Q: The target is small ribosomal subunit protein uS11: MTDKAQKSKLGKVYISASFNNTLVTVTNDKGDAISWGSSGSVGFKGTRKSTPFAATTAVEKVIKKAKENGVEEVEIYVKGPGPGRDAALRAIRASGVRISQIADVTPMPHNGPRPKKKRRV

The starting nanobody, numbered sequentially, is: QVQLVESGGGMVQPGGSLRLSCAASGFSIGYALMSWVRRAPGKGPEWVSTIGYPRNTTNYADSVKGRFTISRDNAKNTLYLQMNSLKPEDTALYYCAAYEIILMEFHWGQGTQVTVSS

Backbone model:
């Protein structure tokens, strides 16, 4: 009777948004990778085009897989100023998973000192 | 402290095989997404394959699917790429790459040269 507790309804989403690529990775609360994807031509698995649309597509695939694995709520960690950043966040919001927090971990001095930003609406 | 060292490259005729190795230190490959990326002469980097964790879910570029096999040995902290049916277009510098998800950090090796020619 522990397999429901072991499926981890709580996940973590890591978004790395560079100029060339937006990488999206979902883990369970232990840090084990559940699903991943990219919008670029380089990285783990990507498309040919690094655009906000490609970032949205990558998130949709990654989050769908995460939901199939029982994820209902996520913390989001975002790094980098790339063009897919906002598109990825919007796609997560549209997916229906609950967002408990959003942390911007972009290195200083780029984005300021506040990596523990609350969820964006 | 993190180091990735590729080996196993060399010269081989078309149709031949090579097995690449990537020895990792300073982190456990069992908790990273591990990839092979190649750079052919005069071209940009091209993704080849990725293996996930904790399940060994693998993905391949269409150009290598069916010919290349990615694997790892967590006890030896080593990533592998078995390359069969090699073609001249597989000639490239092959890099091992690691993505530590929680740290959101990439690590790259220096690469090992694979040359496929008559």

A: All structures and effects on binding here are predictions, untested by any assay.

Q: The first step is Y99I in CDR3, where the tyrosine rests on target F44. What is the impact on binding strength?

A: Predicted strength drops sharply, with no reliable bound pose. A branched side chain probably cannot replace the packing between aromatic rings. The starting design stays the parent, the best so far.

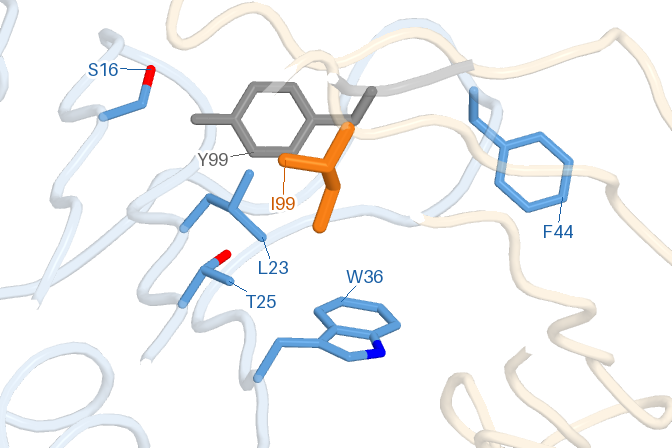
Y99I near target L23, T25 and F44, with the old side chain gray, the new one orange and target residues blue. Each close-up shows one of several predicted models, with close polar atoms joined by dashes; the text goes by what most predictions agree on, which may be fewer bonds.

Q: Binder I102 in CDR3 only grazes target Y14 and G31. Following I102A, how does the binder compare with the parent?

A: It is predicted to bind better and becomes the parent. Alanine still grazes target Y14, while binder S35 gains a hydrogen bond to the target G43 backbone, and binder Y99 and F106 reach target T25 and G43, respectively. Shedding unused bulk may let the nanobody settle closer.

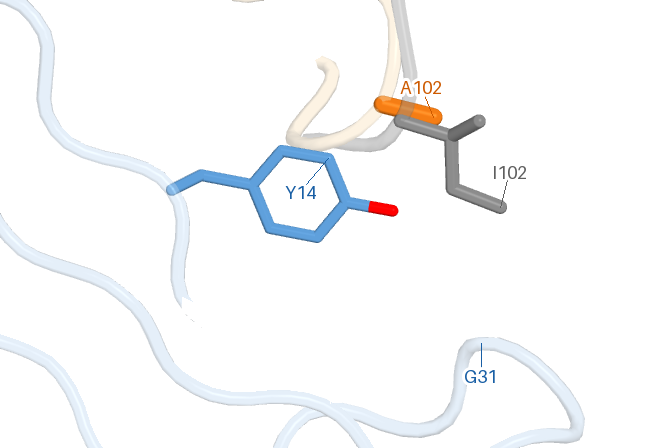
I102A beside target Y14 and G31.

Q: In CDR1, L33 lies against target W36 and F44. Does L33Y improve binding, or is it a liability?

A: It's a severe predicted liability, leaving no dependable pose. Tyrosine may be too large for the space by those rings.

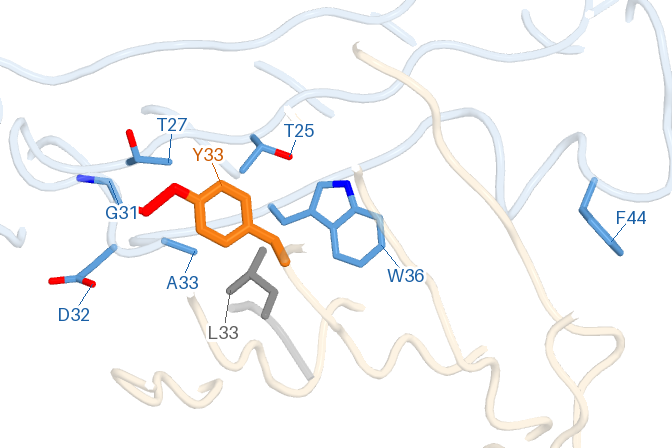
L33Y with target A33, W36 and F44.

Q: R55 in CDR2 brushes target D3 and A5. How does R55D affect binding strength?

A: Computed strength is essentially unaffected, so arginine stays. Aspartate meets target K4, and binder P54 picks up target A5. The indifference to charge reversal suggests this edge contributes little.

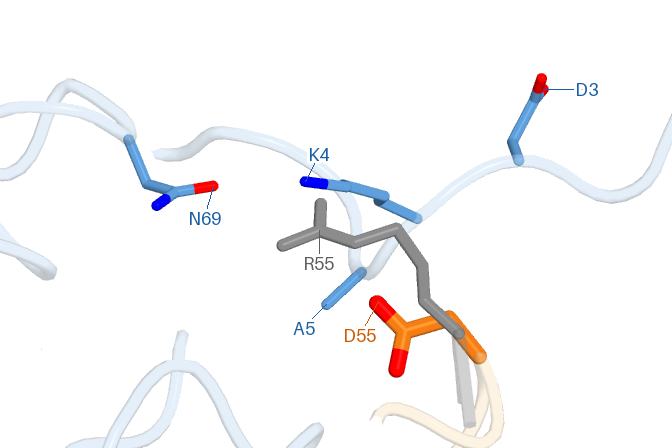
R55D near target D3, K4 and A5.

Q: Its neighbor P54 sits against target D32. How does P54N compare with the parent?

A: It is expected to bind far worse. Asparagine finds no lasting partner, and the pose shifts. Despite new contacts with target L23 and V42, binder L33 leaves target F44, and hydrogen bonds to the target G31 and G43 backbones disappear. Proline's rigidity probably holds CDR2 in shape.

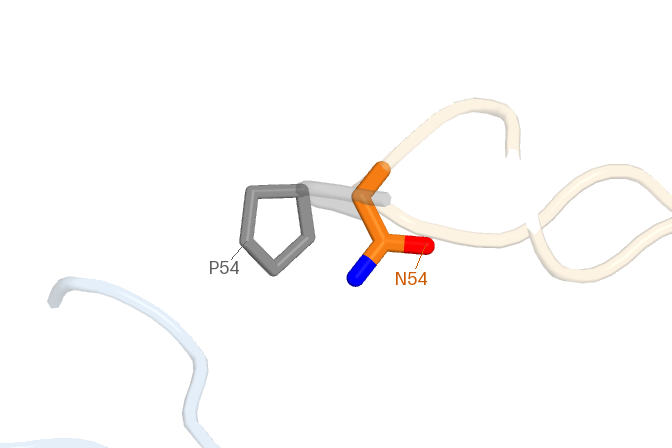
P54N, with the old binder laid onto the new pose.

Q: Does L33W, replacing the binder leucine against target W36 and F44, help or hurt?

A: It hurts predicted binding badly, and no convincing pose emerges. As with tyrosine, a bulky ring probably crowds this spot.

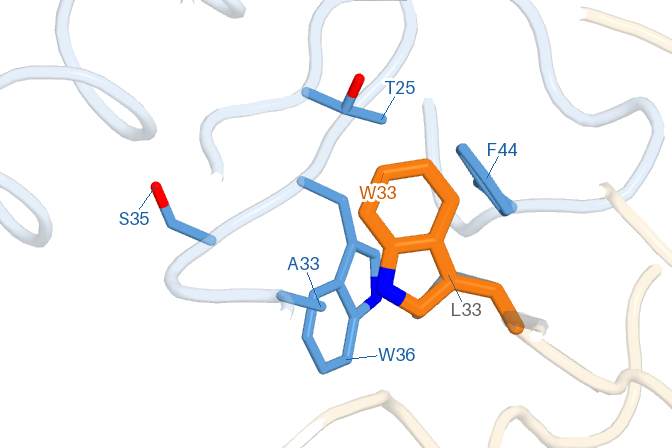
L33W laid onto the parent's pose, near target T25, W36 and F44.

Q: Binder Y99 now touches target L23, T25 and F44. What does Y99L do to binding strength?

A: Modelled strength falls steeply, and the binder cannot be placed with confidence. Both leucine and isoleucine fall short, suggesting that the ring's reach and flat face matter beyond hydrophobicity.

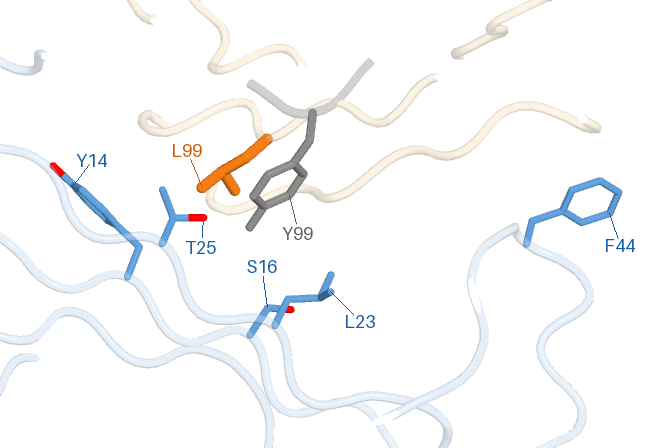
Y99L among target S16, L23, T25 and F44.

Q: L33D puts a charge where the binder's leucine meets target W36 and F44. How does it compare with the parent?

A: It is predicted to bind far worse, with no trustworthy pose. Burying a carboxylate against aromatic faces is probably costly. Together, the swaps here point to a medium-sized nonpolar side chain.

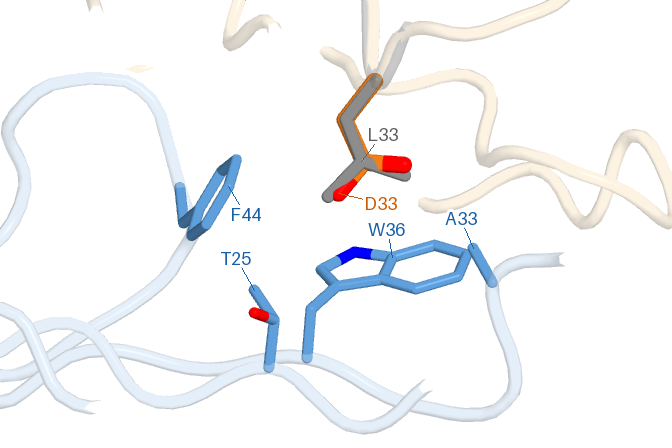
L33D laid onto the parent's pose, beside target W36 and F44.

Q: Y53 in CDR2 contacts target D32 and A33, hydrogen-bonds to the target G31 backbone, and pairs backbone to backbone with target A33. Is Y53G an improvement or a liability?

A: It improves predicted binding and joins I102A in the parent. Glycine only skims target A33 and W36. Binder Y31 gains target G31, binder Y99 trades target T25 for S16, and binder F106 and W108 lose target G43 and V42, respectively. These contacts don't explain the gain; glycine may let the loop adopt a less strained shape.

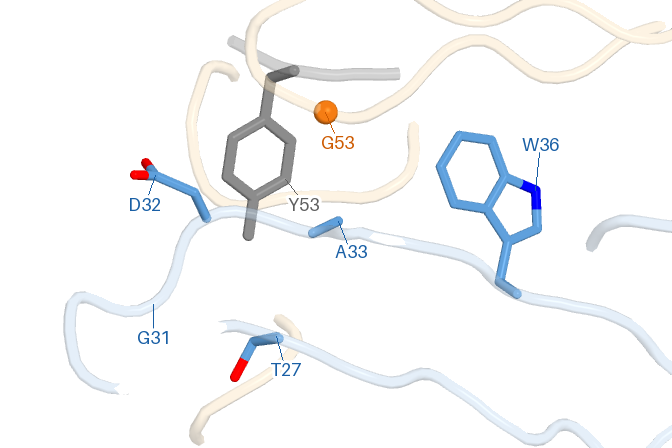
Y53G with target G31, D32, A33 and W36.

Q: A97, at the base of CDR3, scarcely reaches target F44. What is the impact of A97L?

A: Predicted binding strength increases, and the swap is carried forward. Leucine covers target G43 and F44, and binder T50 also gains contact with that phenylalanine. The longer nonpolar side chain probably fills space that alanine leaves empty.

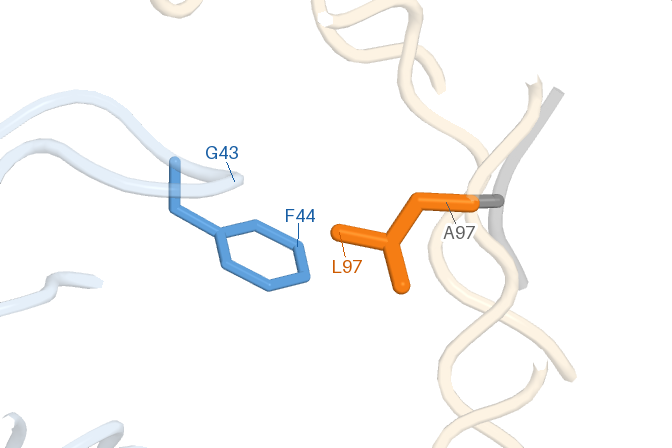
A97L beside target G43 and F44.

Q: G52 in CDR2 lightly touches target W36. Following G52N, how does the binder compare with this parent?

A: Its computed binding is far worse, even though asparagine lies against target W36 and hydrogen-bonds to it. Binder L33 and A102 gain target L23 and Y14, respectively, but binder T57 loses target W36, and binder M104 and F106 lose target S16. The new bond may not repay the cost of accommodating a larger, polar group.

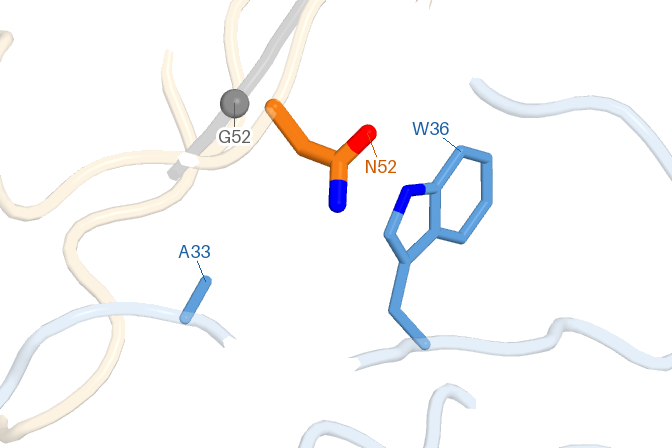
G52N near target A33 and W36.

Q: S35 in CDR1 hydrogen-bonds to the target G43 backbone. Does S35F improve binding, or is it a liability?

A: It's a predicted liability. Phenylalanine reaches target V42 but has no hydroxyl to keep the bond. Binder P45 and W108 gain target F44 while binder L33 loses it, and binder V37 and P45 come away from target G43 and V42, respectively. The rearranged packing apparently cannot replace the small polar anchor.

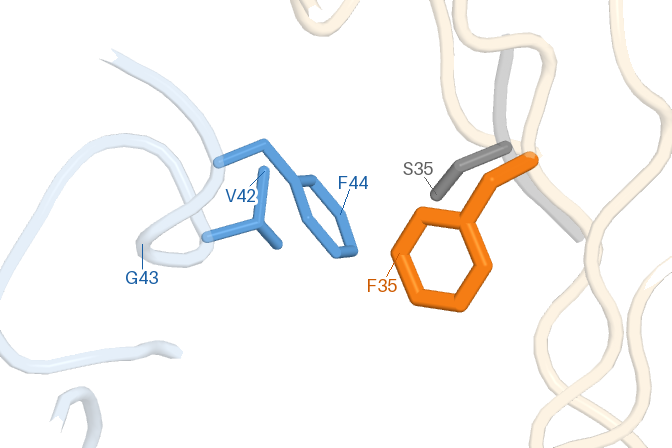
S35F with target V42, G43 and F44.

Q: Binder G53 now just grazes target A33. How does G53W change binding strength?

A: Expected strength decreases greatly. Tryptophan contacts target D32, which alone doesn't explain the drop. Losing glycine's backbone freedom may be the cost.

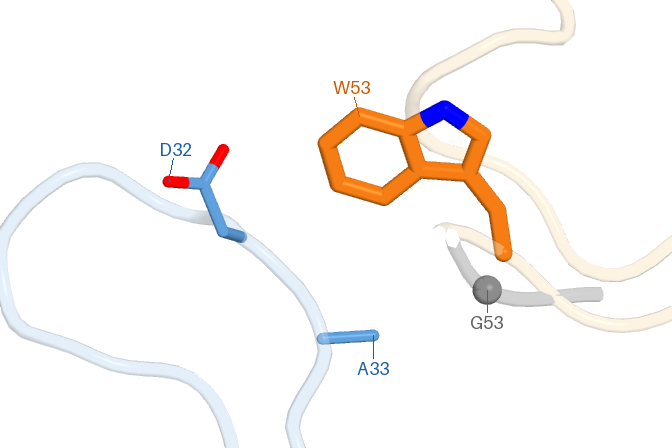
G53W near target D32 and A33, with the old binder laid onto the new pose.

Q: With G53L replacing that same glycine by target A33, how does the binder compare with the parent?

A: It is modelled as binding far worse. Leucine rests on target A33, but binder P54 loses target D32 and binder T57 loses target W36. Bulk here seems to hinder the fit of CDR2, a cost the original tyrosine may partly offset through hydrogen bonding.

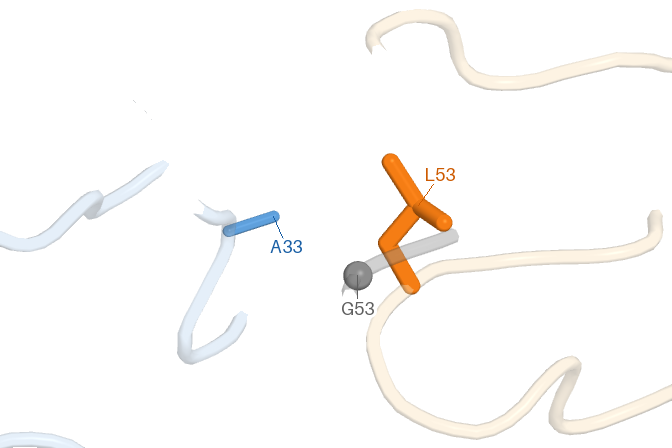
G53L beside target A33.

Q: M104 in CDR3 nestles among target Y14, I15, S16, Y77, V78 and K79, and its backbone hydrogen-bonds to that lysine. Is M104D a help or a liability?

A: It's a major predicted liability, with no credible pose. A short, charged side chain probably cannot fill the space that flexible, nonpolar methionine occupies on these strands, even with a lysine nearby.

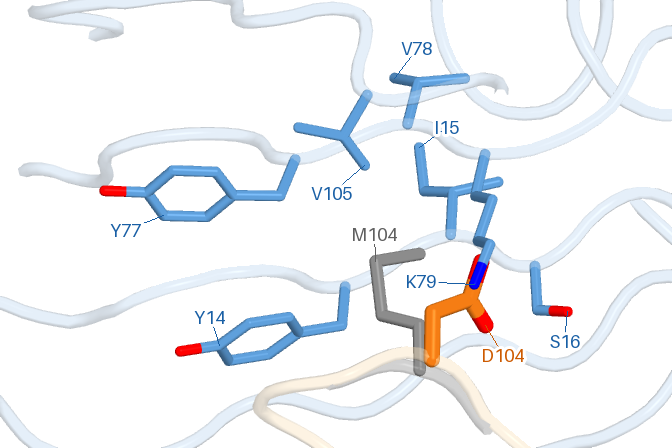
M104D laid onto the parent's pose, among target Y14, S16, Y77 and K79.

Q: G52A adds a methyl group where the binder's glycine brushes target W36. What is the impact on binding strength?

A: Predicted strength is about the same, so glycine stays. Alanine sits against target W36 and binder L33 gains target L23, while binder T50 loses target F44. There seems to be room for a methyl, though no clear reward.

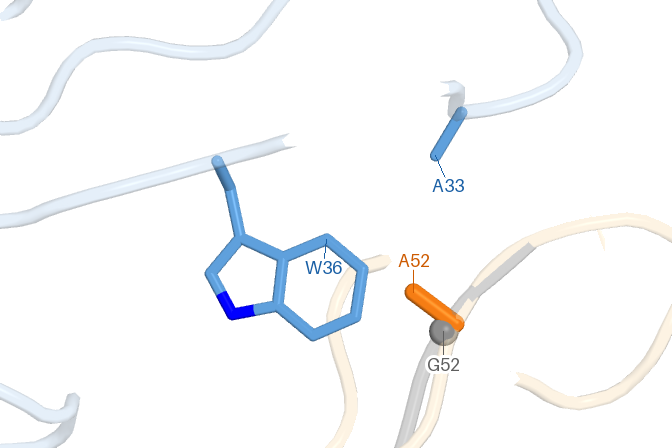
G52A near target A33 and W36.

Q: Which design ranks best overall?

A: The one carrying I102A, Y53G and A97L, which has a confidently modelled interface and is predicted to bind far better than the start: QVQLVESGGGMVQPGGSLRLSCAASGFSIGYALMSWVRRAPGKGPEWVSTIGGPRNTTNYADSVKGRFTISRDNAKNTLYLQMNSLKPEDTALYYCLAYEIALMEFHWGQGTQVTVSS

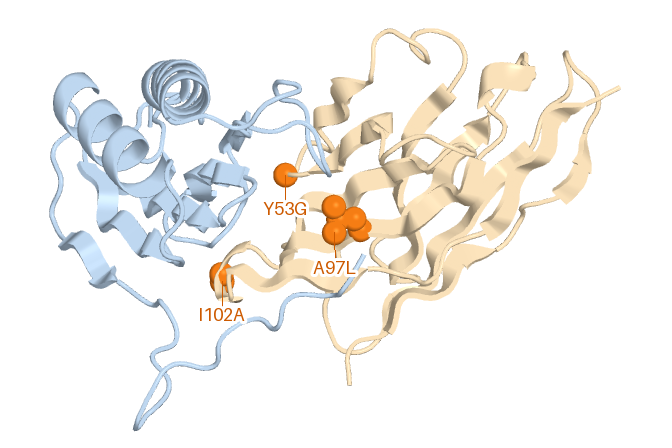
The final complex, with the target pale blue, the binder pale orange and side chains that differ from the start as orange spheres.

Q: What does this target want from a binder?

A: The predictions favor nonpolar cover around target W36 and F44, with leucine at binder positions 33 and 97 and tyrosine at 99. Binder W47, T50 and F106 share that patch, though no swap tests them. On the target strands bearing Y14 and Y77, they favor methionine over aspartate at binder 104, and by the target G43 backbone, a small hydrogen-bond donor at binder 35.

In the binder's loops, they favor glycine or alanine at 52, glycine at 53, proline at 54 and alanine at 102, while 55 accepts either charge. They disfavor rings or negative charge at 33, branched aliphatic replacements at 99, asparagine at 52 or 54, and bulk at 35 or 53, even when the new side chain makes a contact of its own.